# Nanobody mutations against Sphingopyxis DprA

The target is the DNA-processing protein DprA from Sphingopyxis: MTHAERLARLRLIRTPHVGPVSWHQLMLRFGSGEAALDALPDLVLRGGAGKARIAPTDIAERELDRAAALGARHVFSDENEYSPMLREVEGAPPVVVVRGDTAMLRRPCVAIVGARN

The starting nanobody, numbered sequentially along its chain: QVQLQESGGGLVQAGGSLRLSCTASGRTSGIDVYGWFRQAPGKDREFVAAIAWILGSTDNAGSVKGRFTISRDNAKNTVYLQMNSLKPEDTAVYYCAAAEDIREYSEEDFDYWGQGTQVTVSS

This is the structural model for those sequences.
């Protein structure tokens, strides 16, 4: 996954009213975070006076940089590194911030450590 | 804190129509999905319909499919349930609900609830 696609996916989930259901639907409908993000201004602004603000790129870049400075990384729910067990939990987040080896998150009995959102 | 207020309930003849409204207030920016549930006397509360706020995509329970339509007005923070071809078995208290996180549209997955509005369908 490109850095630009990672930024777009993070900006989506950090935008007001875009939670797990909407994030997943946007990804399915548009095929990528970048494509969904391009469509989002029209979706957000059609019904209102522009009250909802799409998360800025610099906010998402600072979040990624802060996580990297702490030895962590963002893992999206559609990535192979995302825990299959976490994916099955009700209310599973579209993104988690993890430290260490994500291979533990892919095992049926892995404990989730160092990743709290 | 999110508050939900339903309105538009009442008495209607079988075959008639009724439109429910739910206005959301407070910190609504975290809401992903709005929904309608209903509870008939002596029965469990059941899912009726849901709408994802950004895309406006909808899901309906099978028992109301084709008769009920959920919709939204973003500018008014309002969700609607248009109920057509009403039957006596649609008689229930109707509840507006809202969810912030990923959900399966079951009762326990919704975080905020209105007080409910009565719909009575006479035969």
């Amino acid at each position: 996954m490109t850095h630009a696609e990672r930024l777009a996916r993070l900006r989506l989930i950090r935008t007001p009213h875009v939670g797990p259901v909407s994030w997943h639907q946007l990804m399915l409908r548009f095929g990528s975070g970048e494509a969904a993000l391009d469509a989002l201004p029209d979706l957000v602004l059609r019904g209102g006076a522009g009250k909802a603000r799409i998360a800025p790129t610099d906010i998402a870049e600072r979040e990624l940089d802060r996580a990297a400075a702490l030895g962590a990384r963002h893992v999206f729910s559609d990535e192979n590194e995302y825990s299959p067990m976490l994916r099955e939990v009700e209310g599973a987040p579209p993104v988690v911030v993890v430290r260490g080896d994500t291979a533990m998150l892919r095992r049926p009995c892995v404990a989730i450590v160092g990743a709290r959102n | 804190q999110v508050q939900l207020q339903e309105s538009g309930g009442g008495l209607v003849q079988a075959g008639g129509s009724l439109r429910l409204s739910c206005t959301a207030s407070g910190r609504t920016s975290g809401i992903d999905v709005y929904g309608w549930f209903r509870q008939a006397p002596g029965k469990d509360r059941e899912f009726v319909a849901a709408i994802a706020w950004i895309l406006g995509s909808t899901d309906n329970a099978g028992s109301v499919k084709g008769r009920f339509t959920i919709s939204r007005d973003n500018a008014k923070n309002t969700v609607y349930l248009q109920m057509n071809s009403l039957k006596p078995e649609d008689t229930a208290v109707y509840y507006c609900a809202a969810a912030e996180d990923i959900r399966e549209y079951s009762e326990e997955d919704f975080d905020y609830w209105g007080q409910g509005t009565q719909v009575t369908v006479s035969s």

All structures and binding outcomes here are computed predictions rather than measurements.

## Design 1: isoleucine 54 to threonine, serine 57 to phenylalanine

True or false: these two mutations in the nanobody's CDR2 loop strengthen predicted binding.

False; predicted binding is weaker than for the starting design, which remains the running best. Ile54 lay against target His17 and Val18, and Ser57 hydrogen-bonded to target Gln25. Threonine offers less nonpolar surface and phenylalanine has no hydroxyl, so either could contribute. The variant cannot be placed reliably on the target.

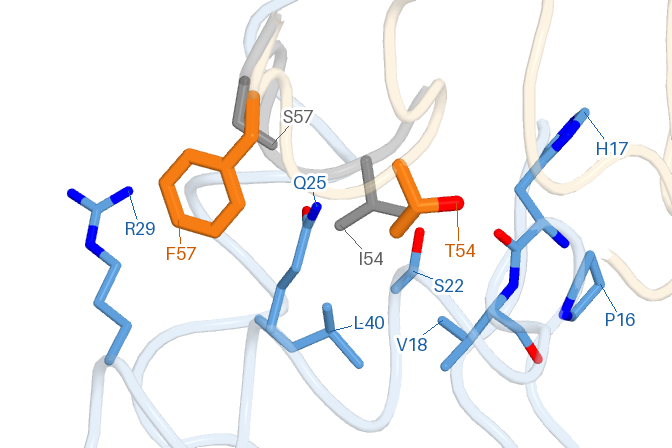
Isoleucine 54 to threonine and serine 57 to phenylalanine, overlaid on the earlier pose near target His17, Val18 and Gln25, with old side chains gray, new ones orange and target residues blue. Each close-up shows one of several predicted models, with close polar atoms joined by dashes; some don't hold up in repeat predictions, and the text doesn't count them.

## Design 2: aspartate 32 to asparagine

True or false: with this CDR1 mutation, the nanobody is no longer predicted to bind as well as the running best.

True, predicted binding is far weaker, and its position is uncertain. Asp32 rested against target Gly19 and Val21, hydrogen-bonding to the backbone of Val21 and Ser22 and to the Ser22 side chain. These residues begin a helix, where exposed backbone NH groups welcome a carboxylate. Asparagine is similar in size but neutral, which suggests that the charge matters.

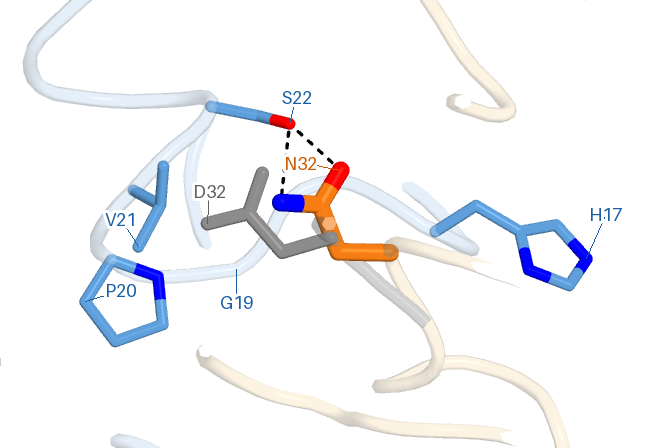
Aspartate 32 to asparagine, beside target Gly19, Val21 and Ser22.

## Design 3: aspartate 101 to asparagine, isoleucine 102 to threonine

Would these CDR3 mutations strengthen the nanobody's predicted grip?

Yes, they strengthen it in the model, and both are carried forward in the new running best. Asp101 only grazed target Pro20, whereas Asn101 settles against it. Ile102 leaned on target Val21, while Thr102 just brushes Val21 and Gly91. The binder's Leu55 also loses touch with target Arg29. A neutral amide may sit beside proline more easily than a carboxylate does, but the credit cannot be divided between the mutations.

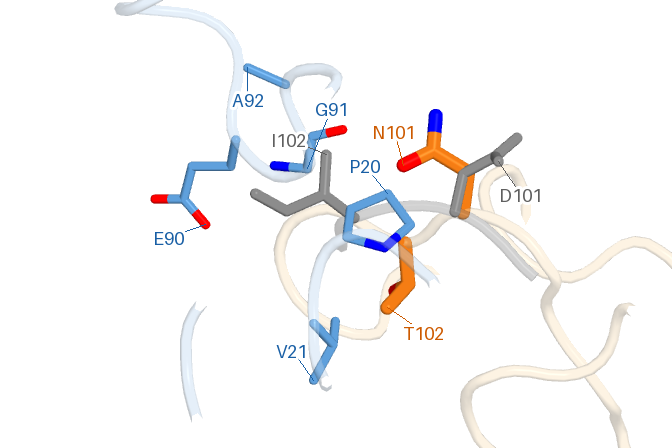
Aspartate 101 to asparagine and isoleucine 102 to threonine, near target Pro20, Val21 and Gly91.

## Design 4: isoleucine 31 to glycine, leucine 55 to glycine

Is this pair a gain, a loss or neutral for predicted binding?

A large predicted loss, with no dependable placement. In CDR1, Ile31 made a backbone hydrogen bond to target His17. In CDR2, Leu55 nestled against target Gln25, Leu26 and Leu43. The glycines remove nonpolar bulk and may also loosen both loops.

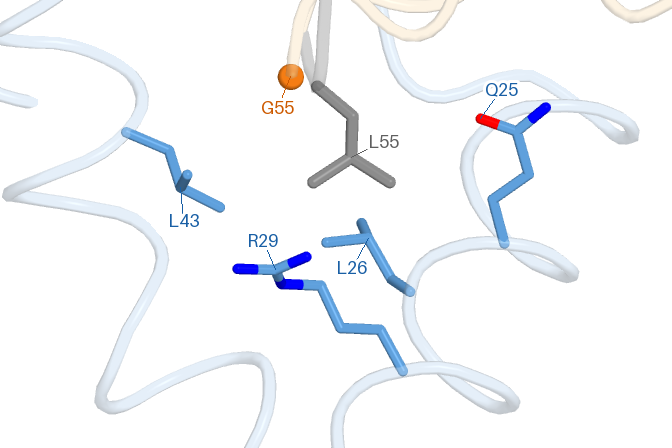
Leucine 55 to glycine, overlaid on the earlier pose near target Gln25, Leu26 and Leu43.

## Design 5: isoleucine 54 to phenylalanine, leucine 55 to glutamine

True or false: changing these CDR2 neighbors strengthens predicted binding.

False; predicted binding gets much weaker, and no clear binding mode emerges. Ile54 met target His17 and Val18, while Leu55 covered target Gln25, Leu26 and Leu43. The ring may be too bulky, or the amide too polar for a patch of leucines.

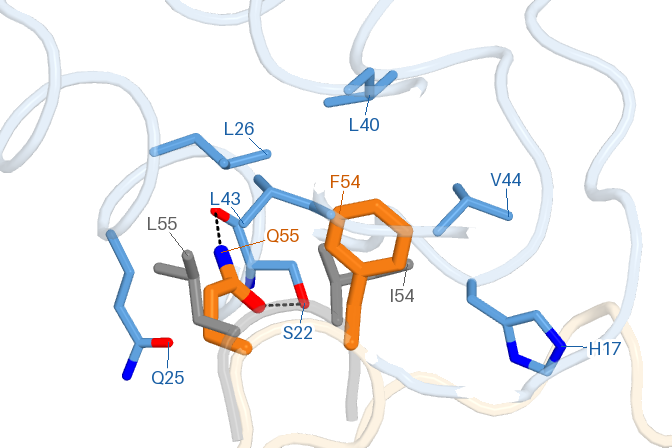
Isoleucine 54 to phenylalanine and leucine 55 to glutamine, near target His17, Leu26 and Leu43.

## Design 6: serine 29 to glutamate

True or false: with this CDR1 mutation, predicted binding falls below that of the running best.

False; it is predicted to bind about as well, and Design 3 stays the running best. Glu29 keeps the serine's backbone-to-backbone hydrogen bond with target His17, and adds contact with target Pro16 and a salt bridge to target Arg53. These bring no clear benefit, perhaps because pairing charges also means stripping away their water.

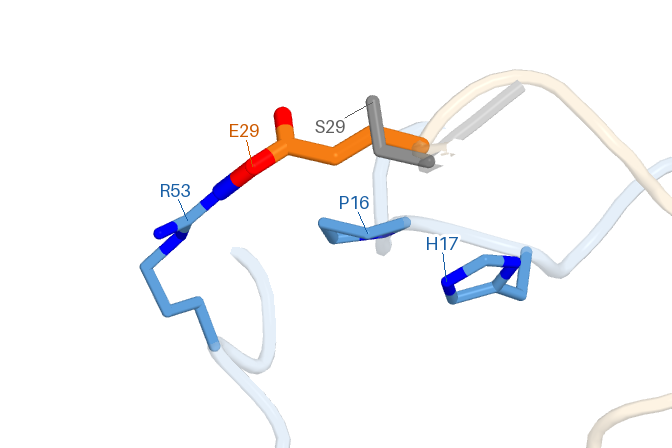
Serine 29 to glutamate, with target Pro16, His17 and Arg53.

## Design 7: aspartate 32 to glutamate

Would a longer acid here tighten the predicted grip?

No, it weakens the modelled grip. Glu32 still touches target Gly19 and Val21 and bonds to Ser22, but a backbone hydrogen bond moves from Val21 to Gly19, and the nanobody shifts. Framework Arg72 and Asn74 gain hydrogen bonds to the backbone of target Leu43 and Val44, respectively. Meanwhile, the binder's Val33, Leu55 and Ser57 lose their respective contacts with target Val21, Leu43 and Gln25. Since glutamate costs less than asparagine did, charge seems to matter most, with length setting the fit.

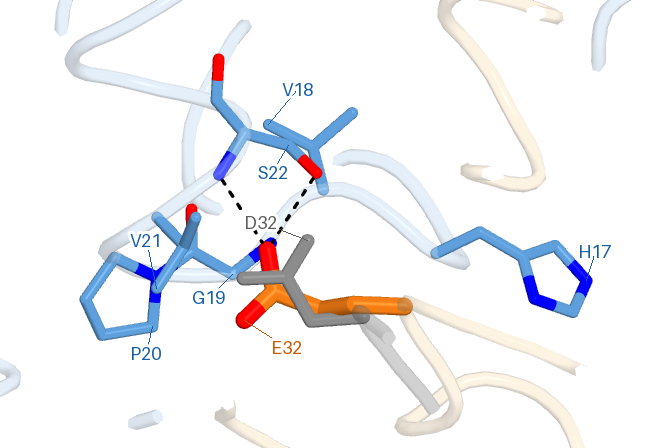
Aspartate 32 to glutamate, beside target Gly19, Val21 and Ser22.

## Design 8: isoleucine 31 to histidine, tryptophan 53 to asparagine

Does this variant count as a predicted gain, a loss or neutral?

A large loss in predicted binding, and its placement is unresolved. Both original residues engaged target His17: Ile31 through a backbone hydrogen bond, and Trp53 of CDR2 through close packing. The replacements are more polar, but this pair alone cannot show which is responsible.

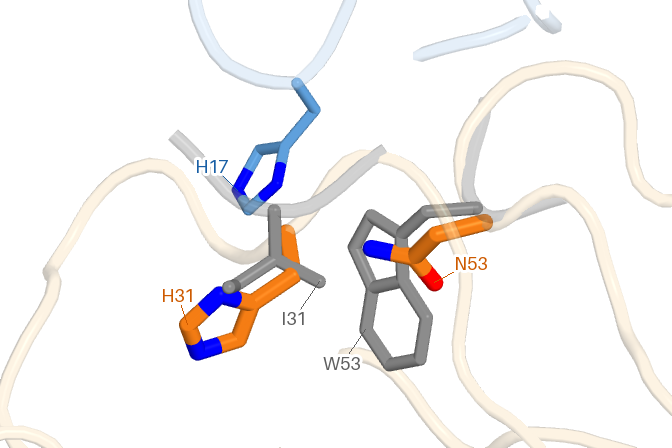
Isoleucine 31 to histidine and tryptophan 53 to asparagine, overlaid on the earlier pose at target His17.

## Design 9: leucine 55 to tyrosine, serine 57 to asparagine

True or false: these larger CDR2 side chains improve predicted binding.

False; predicted binding drops sharply, leaving no trustworthy arrangement. Leu55 fitted against target Gln25, Leu26 and Leu43, and Ser57 hydrogen-bonded to that same glutamine. Tyrosine may crowd the patch, and asparagine, although able to hydrogen-bond, has a different reach from serine.

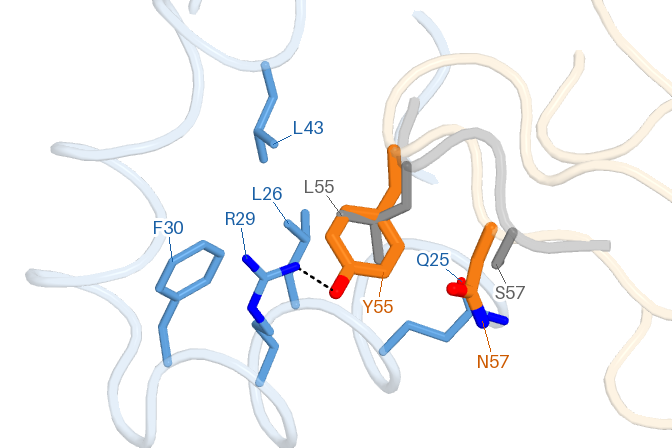
Leucine 55 to tyrosine and serine 57 to asparagine, near target Gln25, Leu26 and Leu43.

## Design 10: tryptophan 53 to asparagine

True or false: with this mutation alone, the nanobody is no longer expected to match the running best.

True, it is expected to bind far less well and cannot be positioned with confidence. A small amide probably cannot replace the broad ring that Trp53 laid against target His17. This mutation could account for Design 8, leaving the effect of histidine at binder position 31 unknown.

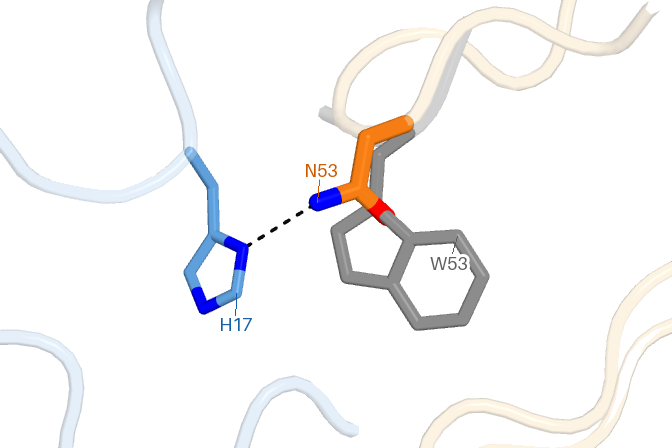
Tryptophan 53 to asparagine, next to target His17.

## Design 11: serine 29 to arginine, aspartate 32 to tryptophan

Would these CDR1 mutations give a firmer predicted hold?

No, the predicted hold is far weaker, with no settled orientation. Ser29 bonded to target His17 through its backbone, as arginine could in principle. Tryptophan, however, cannot reproduce the hydrogen bonds from Asp32 to target Val21 and Ser22. It is the likelier cause, though it is not tested alone.

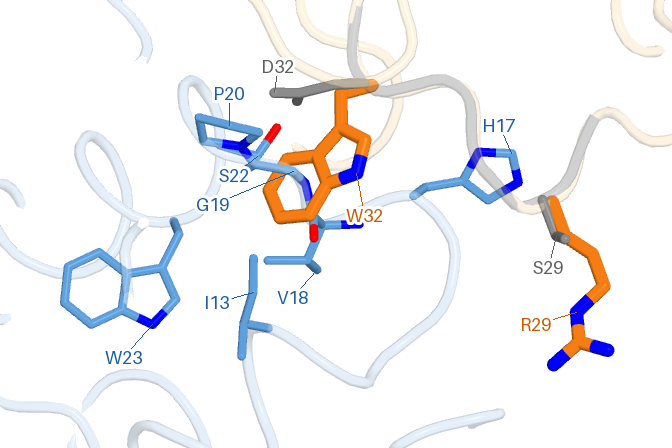
Serine 29 to arginine and aspartate 32 to tryptophan, overlaid on the earlier pose near target His17, Gly19 and Ser22.

## Design 12: leucine 55 to proline, asparagine 101 to glycine

Gain, loss or neutral: what is predicted for this pair?

A large predicted loss, without a credible model of the complex. Leu55 reached target Gln25, Leu26 and Leu43, and Asn101 rested on target Pro20. Proline constrains the CDR2 backbone while glycine removes a CDR3 side chain, so both contact sites may suffer.

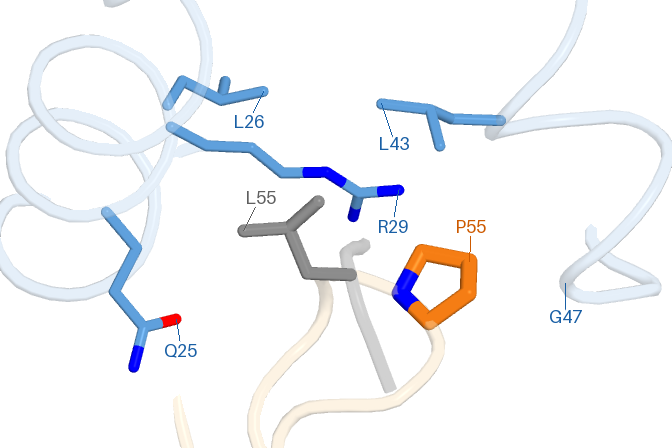
Leucine 55 to proline, near target Gln25, Leu26 and Leu43.

## Design 13: aspartate 32 to leucine, tryptophan 53 to tyrosine

True or false: this combination strengthens predicted binding.

False; predicted binding is much weaker, and where the nanobody sits is unclear. The leucine side chain cannot hydrogen-bond to target Val21 and Ser22 as Asp32 did. Tyrosine keeps a ring where Trp53 met target His17, but the accompanying mutation hides whether it would suffice.

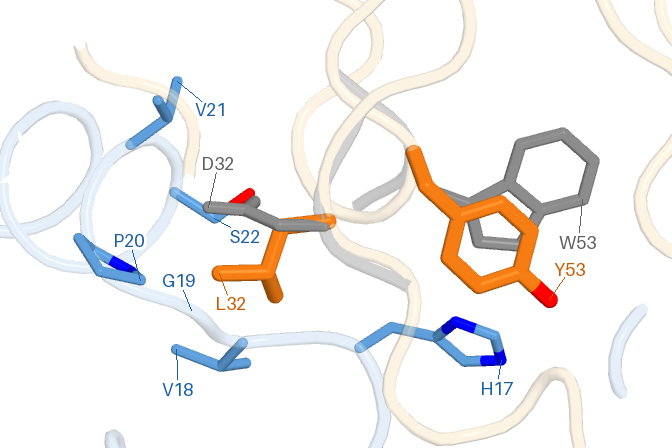
Aspartate 32 to leucine and tryptophan 53 to tyrosine, overlaid on the earlier pose near target His17, Val21 and Ser22.

## Design 14: serine 29 to valine, valine 33 to alanine

True or false: with these CDR1 mutations, predicted binding falls short of the running best.

True, it is predicted to bind less well. Val29 retains a backbone hydrogen bond to target His17, but Ala33 loses the hold that Val33 had on target Val21, and the binder's Asp32 stops packing there too. Thr102 gains packing and a backbone hydrogen bond with target Val21, and Ile54 reaches target Leu43. These apparently fail to compensate for the looser CDR1 fit.

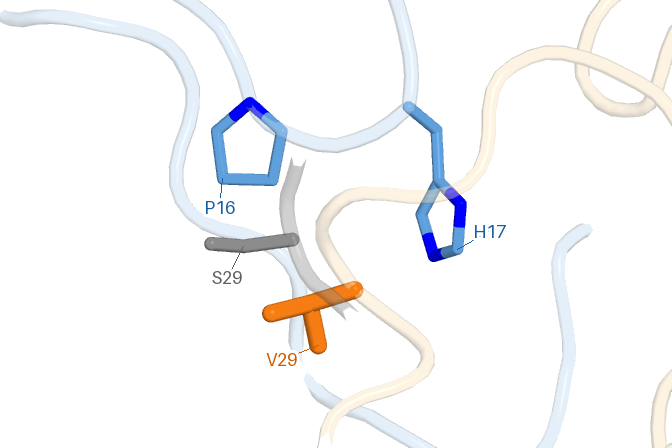
Serine 29 to valine, beside target Pro16 and His17.

## Design 15: threonine 102 to isoleucine, glutamate 104 to arginine

Would these CDR3 mutations strengthen the modelled grip?

No, the modelled grip is far weaker, and no reliable placement appears. Thr102 skimmed target Val21 and Gly91, while Glu104 lay against the like-charged target Glu90. Arginine looks like a natural partner for that acid, and isoleucine restores the starting residue, so the contacts do not explain this result.

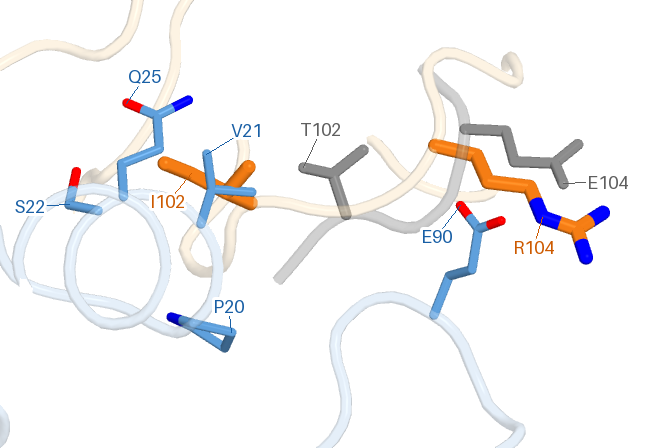
Threonine 102 to isoleucine and glutamate 104 to arginine, overlaid on the earlier pose near target Val21 and Glu90.

## Design 16: isoleucine 31 to phenylalanine, threonine 102 to asparagine

Would you class this variant as a predicted gain, a loss or neutral?

A large loss in the prediction, with the binding position in doubt. Ile31 bonded to target His17 through its backbone, and Thr102 had only glancing contact with target Val21 and Gly91. Those contacts say little about the cause, although a change in loop shape is possible.

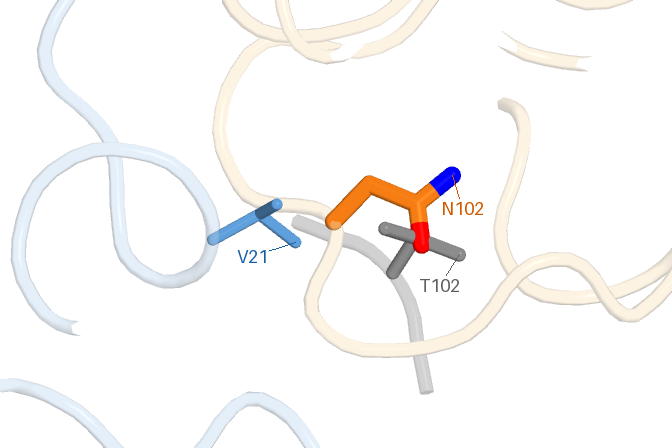
Threonine 102 to asparagine, overlaid on the earlier pose near target Val21.

## Design 17: glutamate 100 to aspartate

True or false: shortening this CDR3 acid strengthens predicted binding.

True, predicted binding improves greatly, and this becomes the running best, retaining Asn101 and Thr102. Glu100 only brushed target Gly19 and Pro20, and Asp100 just grazes Pro20, but the whole nanobody shifts. Its Trp53 gains contact with target Val44 and Ala49, and its Ile54 with target Leu26. Its Glu104 leaves the like charge of target Glu90, while framework Asn74 gives up earlier contacts with target Gly47. The benefit seems indirect, with the shorter side chain perhaps letting CDR2 seat more fully on nonpolar surface.

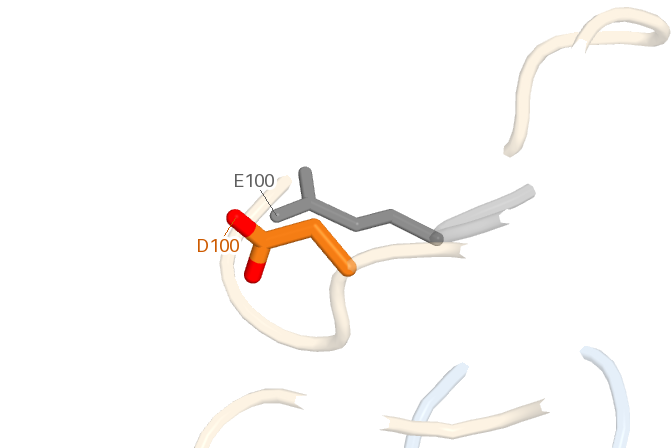
Glutamate 100 to aspartate, with no target residue close enough to be drawn.

## Design 18: asparagine 101 to tyrosine

True or false: with this CDR3 mutation, the nanobody is no longer predicted to bind as well as the running best.

True, predicted binding is far poorer, and its orientation is uncertain. In the shifted complex, Asn101 hydrogen-bonds to the backbone of target Thr15 and tucks against target His17 and Val18. Tyrosine is probably too large to take the compact amide's place.

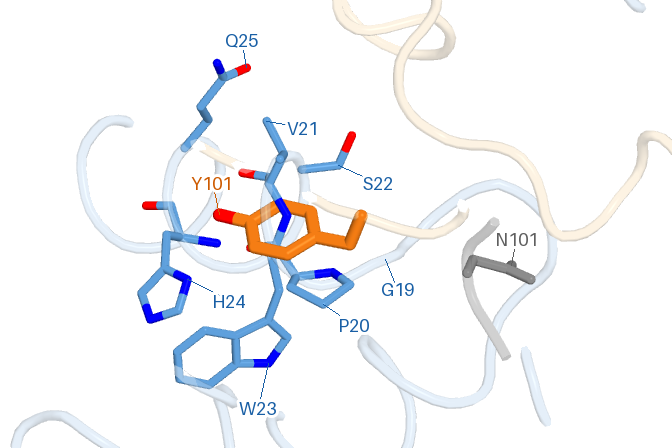
Asparagine 101 to tyrosine, overlaid on the earlier pose near target Gly19, Pro20 and Val21.

## Design 19: threonine 28 to leucine

Would this CDR1 mutation tighten the predicted grip?

No, it greatly weakens the predicted grip. Thr28 had only faint contact with target His17, and Leu28 makes a backbone hydrogen bond to it. However, the nanobody shifts: Trp53 loses target Val44 and Ala49, and Ile54 loses target Val18. The local bond appears to be outweighed by lost CDR2 packing.

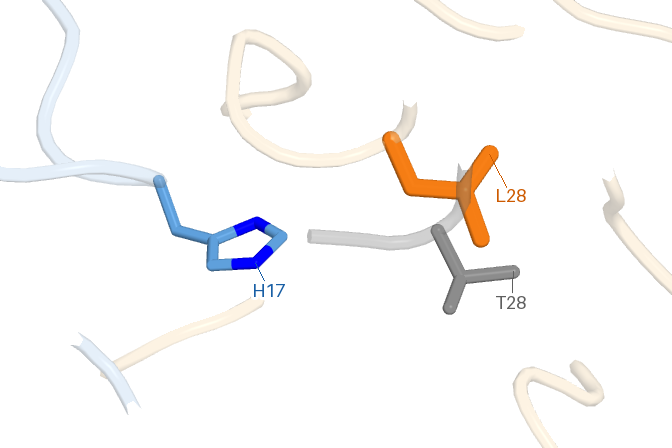
Threonine 28 to leucine, beside target His17.

## The best design and what the target favors

Design 17 is the best overall, carrying glutamate 100 to aspartate, aspartate 101 to asparagine and isoleucine 102 to threonine. It is predicted to bind far better than the starting nanobody, with moderate confidence in the modelled interface.

Its sequence is: QVQLQESGGGLVQAGGSLRLSCTASGRTSGIDVYGWFRQAPGKDREFVAAIAWILGSTDNAGSVKGRFTISRDNAKNTVYLQMNSLKPEDTAVYYCAAADNTREYSEEDFDYWGQGTQVTVSS

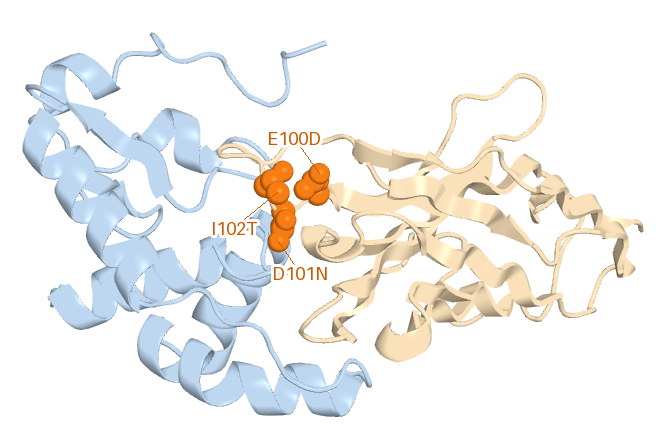
The final complex, with the target pale blue, the binder pale orange and the side chains that differ from the start as orange spheres.

In CDR1, the predictions favor a short acid, Asp32, at the start of the target helix containing Val21 and Ser22, with Val33 alongside. Binder positions 29 and 31 hold target His17 through their backbones, and position 29 accepts glutamate as well as serine.

In CDR2, they favor the large ring of Trp53 against target His17, Val44 and Ala49. The branched, nonpolar Ile54 and Leu55 together cover target Val18, Leu26, Leu40 and Leu43, while the small hydroxyl of Ser57 bonds to target Gln25. Positions 31, 33, 54, 55 and 57 change only in paired mutations, so their individual preferences are less certain.

In CDR3, they favor compact polar residues: Asp100, Asn101 and Thr102. The binder's Tyr105 against target Pro93 and Val113, and its Ser106 against target Pro20 and Gly91, extend the interface but are untested.

The predictions argue against neutralizing or lengthening Asp32, replacing Trp53 with a small polar residue, putting a bulky ring at binder position 101, or placing leucine at position 28. Above all, they favor keeping CDR2 seated on the target's nonpolar patch over adding an isolated hydrogen bond or salt bridge.